# Shaping a minibinder against a Vibrio DUF2799 protein

The binder covers a patch of helix and adjoining loop on a DUF2799 domain-containing protein from Vibrio. A phenylalanine, a valine and an alanine give this surface a nonpolar region, with aspartates and arginines around it.

The target sequence is: MKYLYLLVALFTVGCAQVQTPDSYAENDWSEFGKQRAIDGQLYDSQSRLNKLDEKGVLNDNLYIAYGKGYQEGKSEYCAQDARMLGASGKPYRGICDDVNVFFRADYDSGRESGSLR

The starting minibinder, 69 residues long, is: DYLDLLREFYEKHIKGSKDYPKAERELLAFVERLRRQGYIKSEAEYRQGLRNVEYIIRFLKKKGAEDDQ

The predicted pose of the binder on its target:
């Protein structure tokens, strides 16, 4: 039983890992970056993406494409109603803090009106 | 909603300031005024207002540092 619990804990950590594109296409990396931002994830460094890139396809041009897509997704994410995001109970990781100082304030207000604990 | 009032005050009087101690004093005074006027209705909301002042000052400092680059 303890070994099964430990194995499950290891697998759940692994299941949290991001799946990067298995592709040399700039458009695929741009869409990956866009989806990362729409999901509310922080901007990944090239070093971090290199660690996740099991096939070793990532290069400077693909990372630039990732960055362009990410900025598009970030614009979409930061245009949403932060109060409603907070009320929904979804996490906010700070992705908009550098472009909208009130996003976190509105999010926090939504979390309190949603009445958690 | 006190956040709407705080946002208006920020946009009109605080945005772009490089005098961070003055901006902080003005923001704190405004949050206290909102409390006295009944727009901030609980201790939790008051503490949130104070945290928002801190976030605003950090944001101003970050933007000011970027402008100096």
């Amino acid at each position: 039983m303890k070994y099964l619990y430990l194995l499950v804990a290891l697998f759940t950590v692994g299941c949290a890992q991001v799946q990067t594109p298995d592709s040399y296409a700039e458009n695929d990396w741009s869409e990956f970056g866009k989806q990362r931002a729409i999901d509310g994830q922080l901007y990944d460094s090239q070093s971090r993406l290199n660690k996740l890139d099991e096939k070793g396809v990532l290069n400077d041009n693909l990372y630039i494409a990732y960055g362009k897509g990410y900025q598009e997704g970030k614009s979409e994410y930061c245009a949403q109603d932060a109060r409603m995001l907070g009320a929904s109970g979804k996490p906010y990781r700070g992705i908009c803090d550098d472009v909208n100082v009130f996003f976190r304030a509105d999010y926090d207000s939504g979390r309190e009106s949603g009445s958690l604990r | 909603d006190y956040l709407d009032l705080l946002r208006e005050f920020y946009e009109k009087h605080i945005k772009g300031s490089k005098d961070y101690p003055k901006a902080e004093r003005e923001l704190l005074a405004f949050v206290e005024r909102l409390r006295r006027q009944g727009y901030i209705k609980s201790e939790a909301e008051y503490r949130q207002g104070l945290r928002n002042v801190e976030y605003i000052i950090r944001f101003l400092k970050k933007k000011g540092a970027e402008d100096d680059q």

Every structure and binding outcome described here is a computational prediction, and none comes from a laboratory measurement.

At the start, binder helices 1 and 3 face the target, with binder residues L6, R7, Y10 and I56 gathered around target F102. Each variant is made from the template, meaning the best design so far, and compared with it.

## 1. What does Y10->M do in binder helix 1?

The modelled interaction gets much weaker. Binder Y10 rests against target V101 and F102, whereas the methionine variant cannot be placed reliably on the target. A flexible side chain may be a poor substitute for a broad, rigid ring on this nonpolar surface. The starting design remains the template.

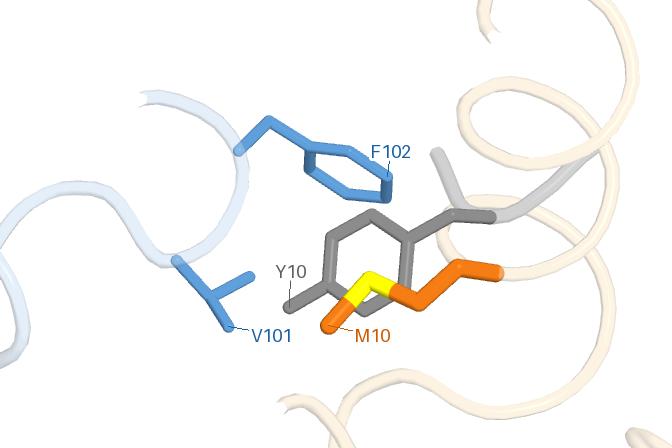
Y10->M beside target V101 and F102, with the old side chain in gray, the new one in orange and target residues in blue. The close-ups each come from a single predicted structure, whose polar contacts are dashed; only those that persist from model to model count as bonds in the text.

## 2. How does K63->Y in binder helix 3 fare?

This variant is far less likely to bind, by the model, and is dropped. Binder K63 donates a hydrogen bond to the backbone of target D98. With tyrosine, the binder's position becomes uncertain, perhaps because a stiff ring cannot reach that loop as the slender lysine does.

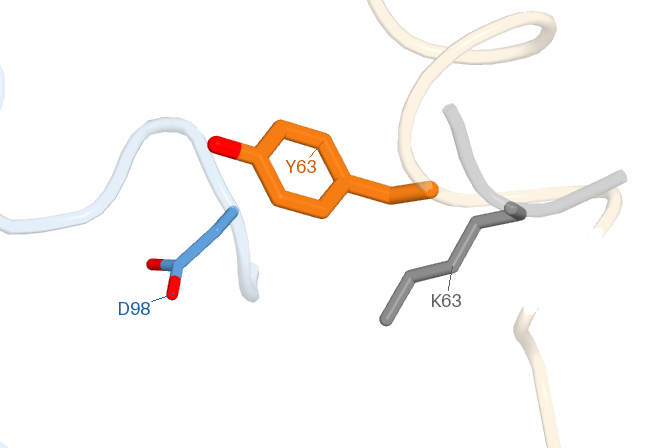
K63->Y near target D98, with the variant laid onto the earlier design's pose.

## 3. What happens when D1->V is paired with K62->E?

The modelled interaction weakens, so neither mutation is kept. In the template, D1 at the binder's tip forms a salt bridge with target R83, and K62 in helix 3 grazes target D98. The variant has no dependable placement. A glutamate might be repelled by D98, but the effects of the two mutations cannot be separated.

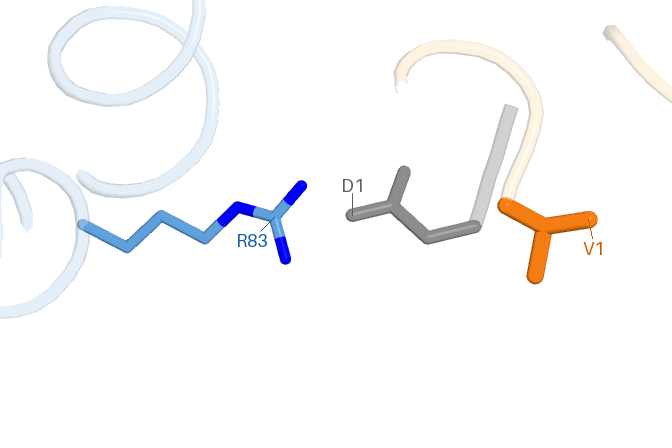
D1->V shown with target R83.

## 4. What comes of Y55->E together with F59->H?

By the model, binding becomes less likely, and the template stands. On binder helix 3, Y55 lies against target R104, and F59 covers target D98 and V101. How the replacements sit is unclear. Exchanging both rings for smaller, more polar side chains plausibly buries less surface, though either mutation could be responsible.

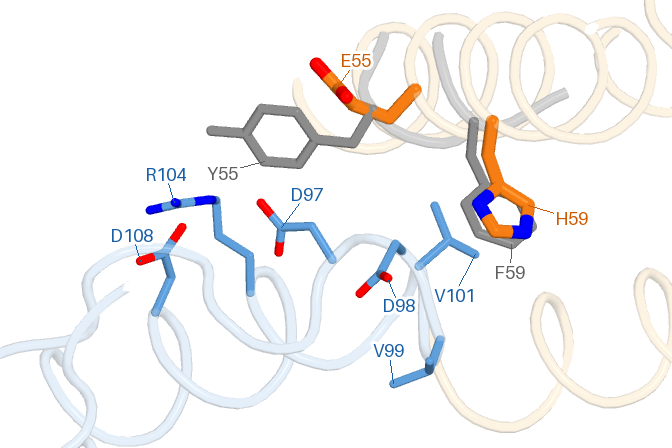
Y55->E and F59->H among target D97, D98, V99, V101, R104 and D108.

## 5. Does N52->Q make a difference?

Yes, the modelled interaction gets stronger. Binder N52, in helix 3, only brushes target A105. Glutamine has the same amide on a chain one carbon longer, and it hydrogen-bonds to the backbone of target V101 while lying against F102. That extra reach probably explains the gain, and this variant becomes the template.

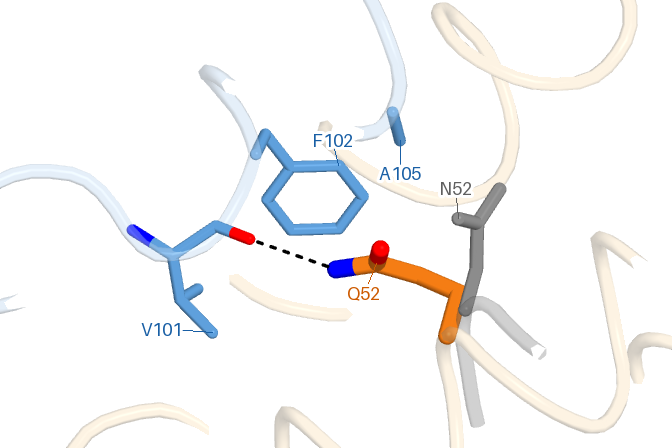
N52->Q with target V101, F102 and A105.

## 6. What follows from Q52->R at the same position?

Arginine makes the design less likely to bind, by the model. Binder R52 leans on target A105 and gives up glutamine's contacts with the V101 backbone and F102. Binder Y55 picks up contact with target V101, apparently too little to compensate. The fit of the amide seems to matter more than length alone, and Q52 stays.

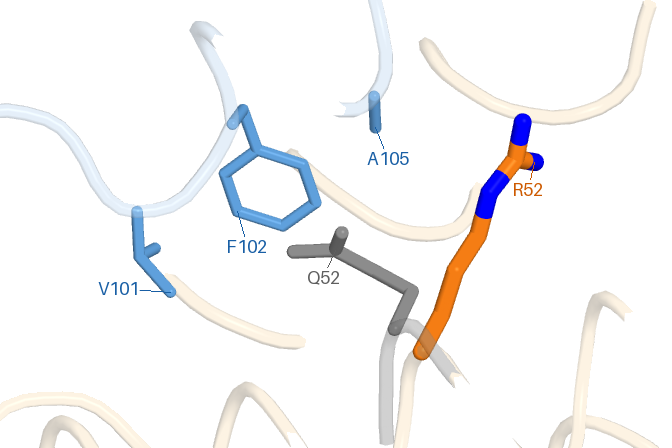
Q52->R with target V101, F102 and A105.

## 7. How do R7->E and K62->H act together?

They weaken the modelled interaction sharply and are both discarded. Binder R7, in helix 1, lies against target F102 and forms a salt bridge with D106, despite the nearby positive charge of target R83. Binder K62 only skims target D98. The variant's arrangement is unresolved, but an acid facing D106 is a reasonable suspect, with a contribution from H62 also possible.

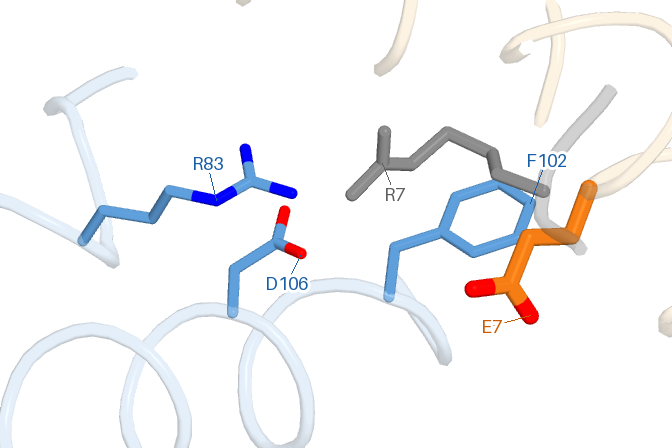
R7->E near target R83, F102 and D106.

## 8. What is the effect of L3->K with R7->S?

Binding is much less likely, by the model, leaving the template unchanged. Binder L3 normally meets target A105, while R7 engages F102 and D106. No trustworthy complex emerges for the variant. Lysine brings charge to a nonpolar contact, and serine lacks arginine's reach and charge, so either could unsettle helix 1 on the target.

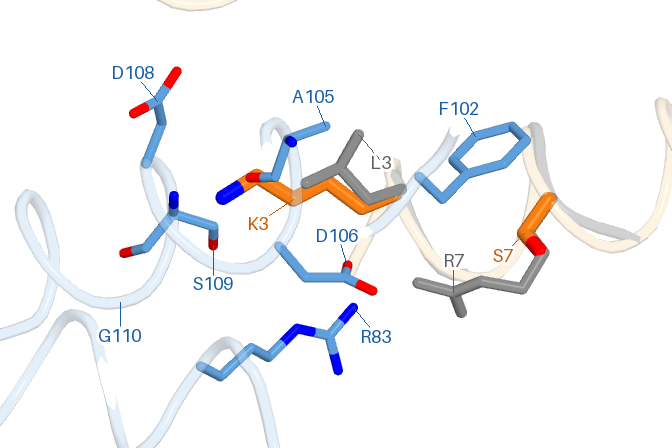
L3->K and R7->S laid onto the earlier design's pose, near target residues including R83, F102, A105 and D106.

## 9. Where do Q52->W and I56->L lead?

They lead to a much weaker modelled interaction, and neither is carried forward. In the template, binder Q52 bonds to the target V101 backbone, and I56 nestles against V101 and F102. The variant's contacts cannot be read with confidence. Bulky tryptophan removes the amide and leucine branches differently from isoleucine, so one or both may spoil a close fit.

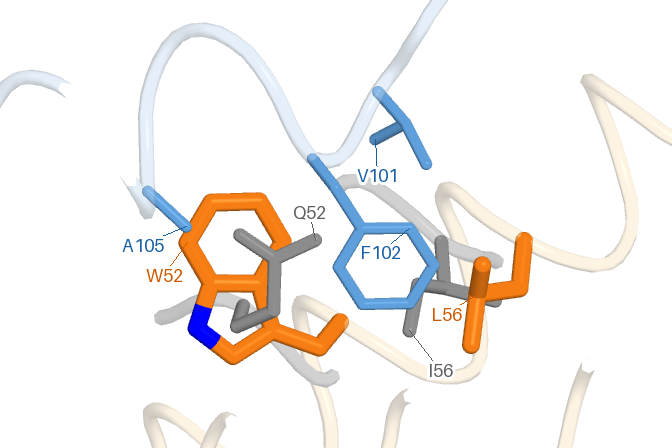
Q52->W and I56->L beside target V101, F102 and A105.

## 10. What does L3->G change?

The design becomes less likely to bind, by the model, so L3 is retained. Leucine touches target A105, but glycine makes no lasting contact. Binder L6 also loses its contact with target F102, and binder Y10 with target V101. This suggests that leucine helps seat helix 1, or that flexible glycine loosens the helix.

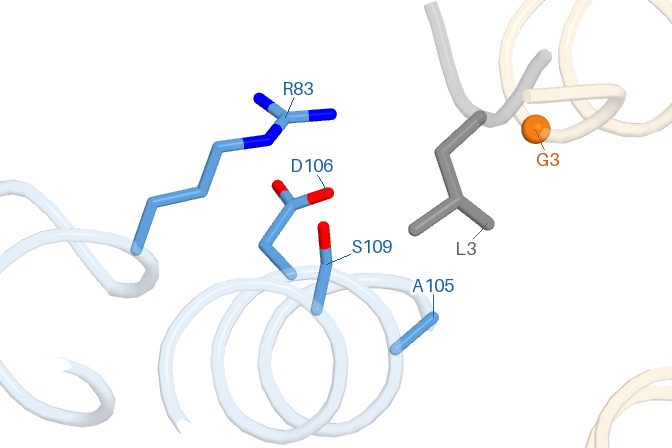
L3->G with target R83, A105, D106 and S109.

## 11. How does Y10->M behave in the template carrying Q52?

The modelled interaction is weaker, and tyrosine stays. Here binder M10 does settle against target V101 and F102, the same partners Y10 has, so the contacts alone do not explain the loss. The flat ring may simply cover them better.

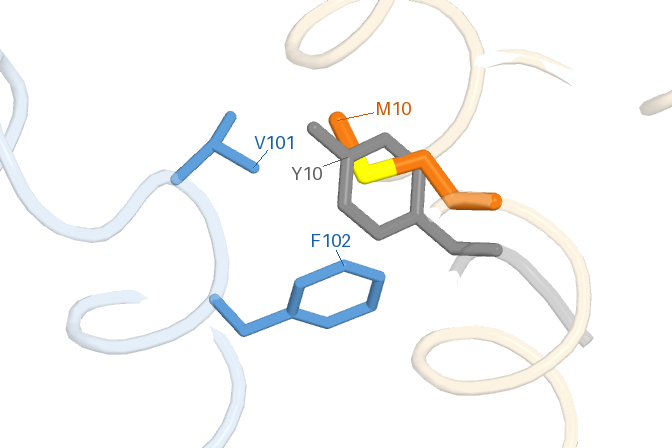
Y10->M beside target V101 and F102.

## 12. And what about Y10->G?

By the model, this variant is far less likely to bind, and it is set aside. Glycine removes the binder side chain that covers target V101 and F102, and no reliable bound arrangement is found. Together with the methionine variants, this points to a need for the ring's bulk and shape, although glycine may also destabilize the helix.

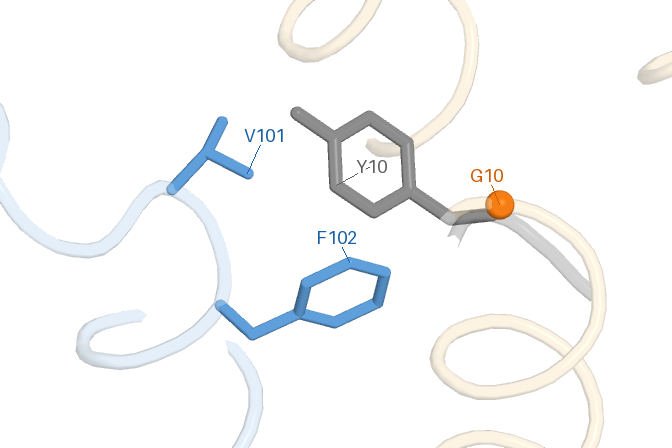
Y10->G beside target V101 and F102.

## 13. What does R7->L do on its own?

It makes the modelled interaction far weaker, so R7 remains. Leucine could in principle suit target F102, but it cannot replace the binder's salt bridge to target D106, and the variant's placement is uncertain. Because this mutation comes alone, it is the clearest sign that arginine's charge or reach matters here.

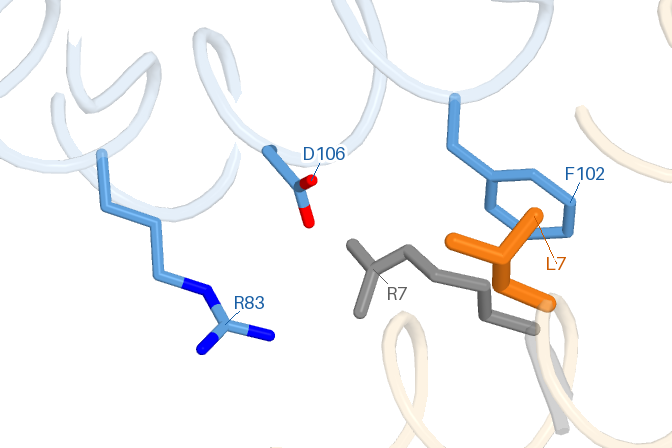
R7->L laid onto the earlier design's pose, with target R83, F102 and D106.

## 14. How does the pair D1->S and Q48->A fare?

The variant is more likely to bind, by the model, and becomes the template with both mutations. Binder D1 gives up its salt bridge with target R83, and Q48, in helix 3, its glancing contacts with target A105, D108 and S109. Neither new residue touches the target consistently, though binder F59 gains contact with target V99.

These contacts do not clearly explain the gain, and neither mutation can be credited alone. The salt bridge from position 1 does appear dispensable.

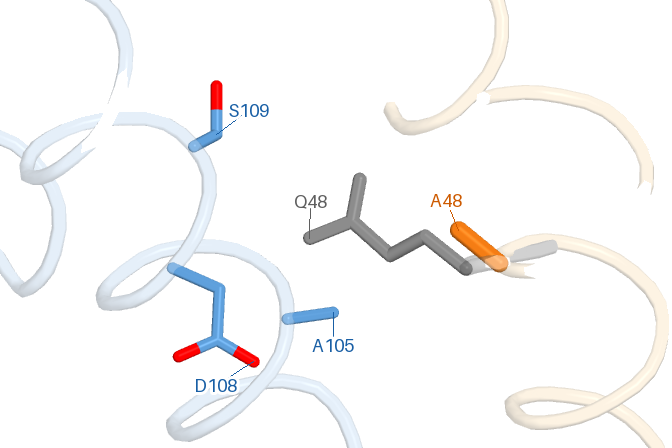
Q48->A near target A105, D108 and S109.

## 15. Does Y2->W make a difference?

The modelled interaction stays about the same, and the template keeps Y2. Neither ring at this position in binder helix 1 stays in contact with the target. Neighbouring binder L3 adds contacts with target F102 and D106, showing that extra contacts need not improve predicted binding.

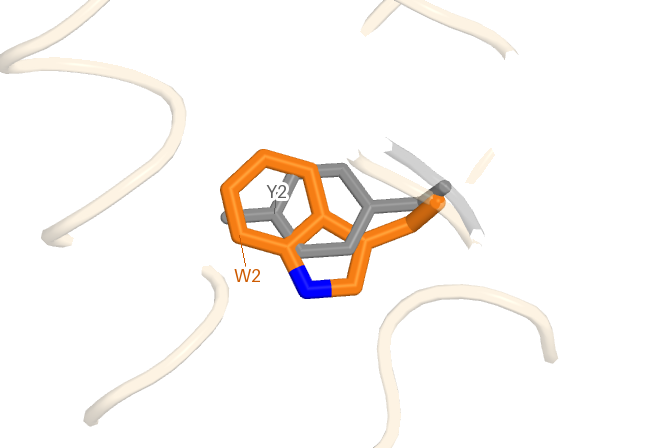
Y2->W, with no target residue close enough to be drawn.

## 16. What happens with Y55->R in binder helix 3?

The modelled interaction strengthens, and the mutation is kept. In this template, binder Y55 makes only light contact with target V101 and R104. Arginine lies along R104 and forms a salt bridge with target D108. Elsewhere, binder Q52 gains contact with target A105, while binder F59 loses target V99. The new salt bridge probably outweighs the cost of placing a positive charge near R104.

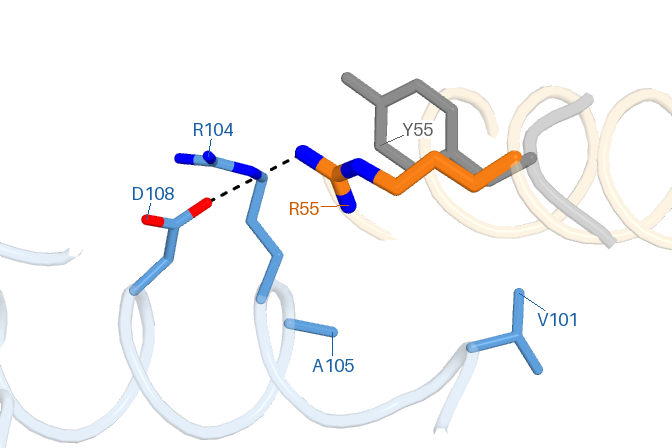
Y55->R with target V101, R104, A105 and D108.

## Which design comes out best?

The variant from trial 16 is best overall. It carries D1->S, Q48->A, N52->Q and Y55->R, and by the model it is far more likely to bind than the starting design. Its interface is predicted with confidence, and target R83 now forms a salt bridge with binder D4.

Its sequence is: SYLDLLREFYEKHIKGSKDYPKAERELLAFVERLRRQGYIKSEAEYRAGLRQVERIIRFLKKKGAEDDQ

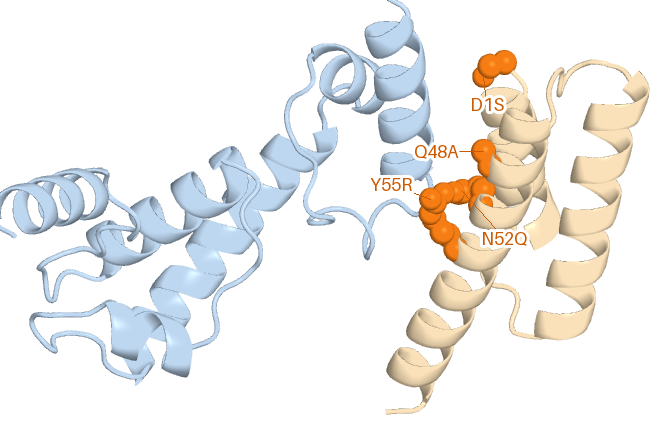
The whole final complex, with the target in pale blue, the binder in pale orange and side chains that differ from the start as orange spheres.

## What does this target want from a binder?

The predictions favor close nonpolar cover over target V101, F102 and A105. The binder supplies it with leucines at positions 3 and 6, isoleucine at 56, and aromatic rings at 10 and 59. Single mutations support L3 and Y10, whereas I56 and F59 are changed only in pairs and L6 is untested.

Around that core, they favor long polar side chains that reach specific partners. Binder R7 and R55 pair with target D106 and D108, even with target arginines nearby. Binder Q52 and K63 hydrogen-bond to the target's loop backbone at V101 and D98.

The changes to avoid, by the model, are glycine at binder position 3 or 10, methionine in place of the Y10 ring, loss of arginine at 7, arginine at 52 and tyrosine at 63. Positions 1, 2 and 48, which end up without steady target contact, appear to leave more freedom.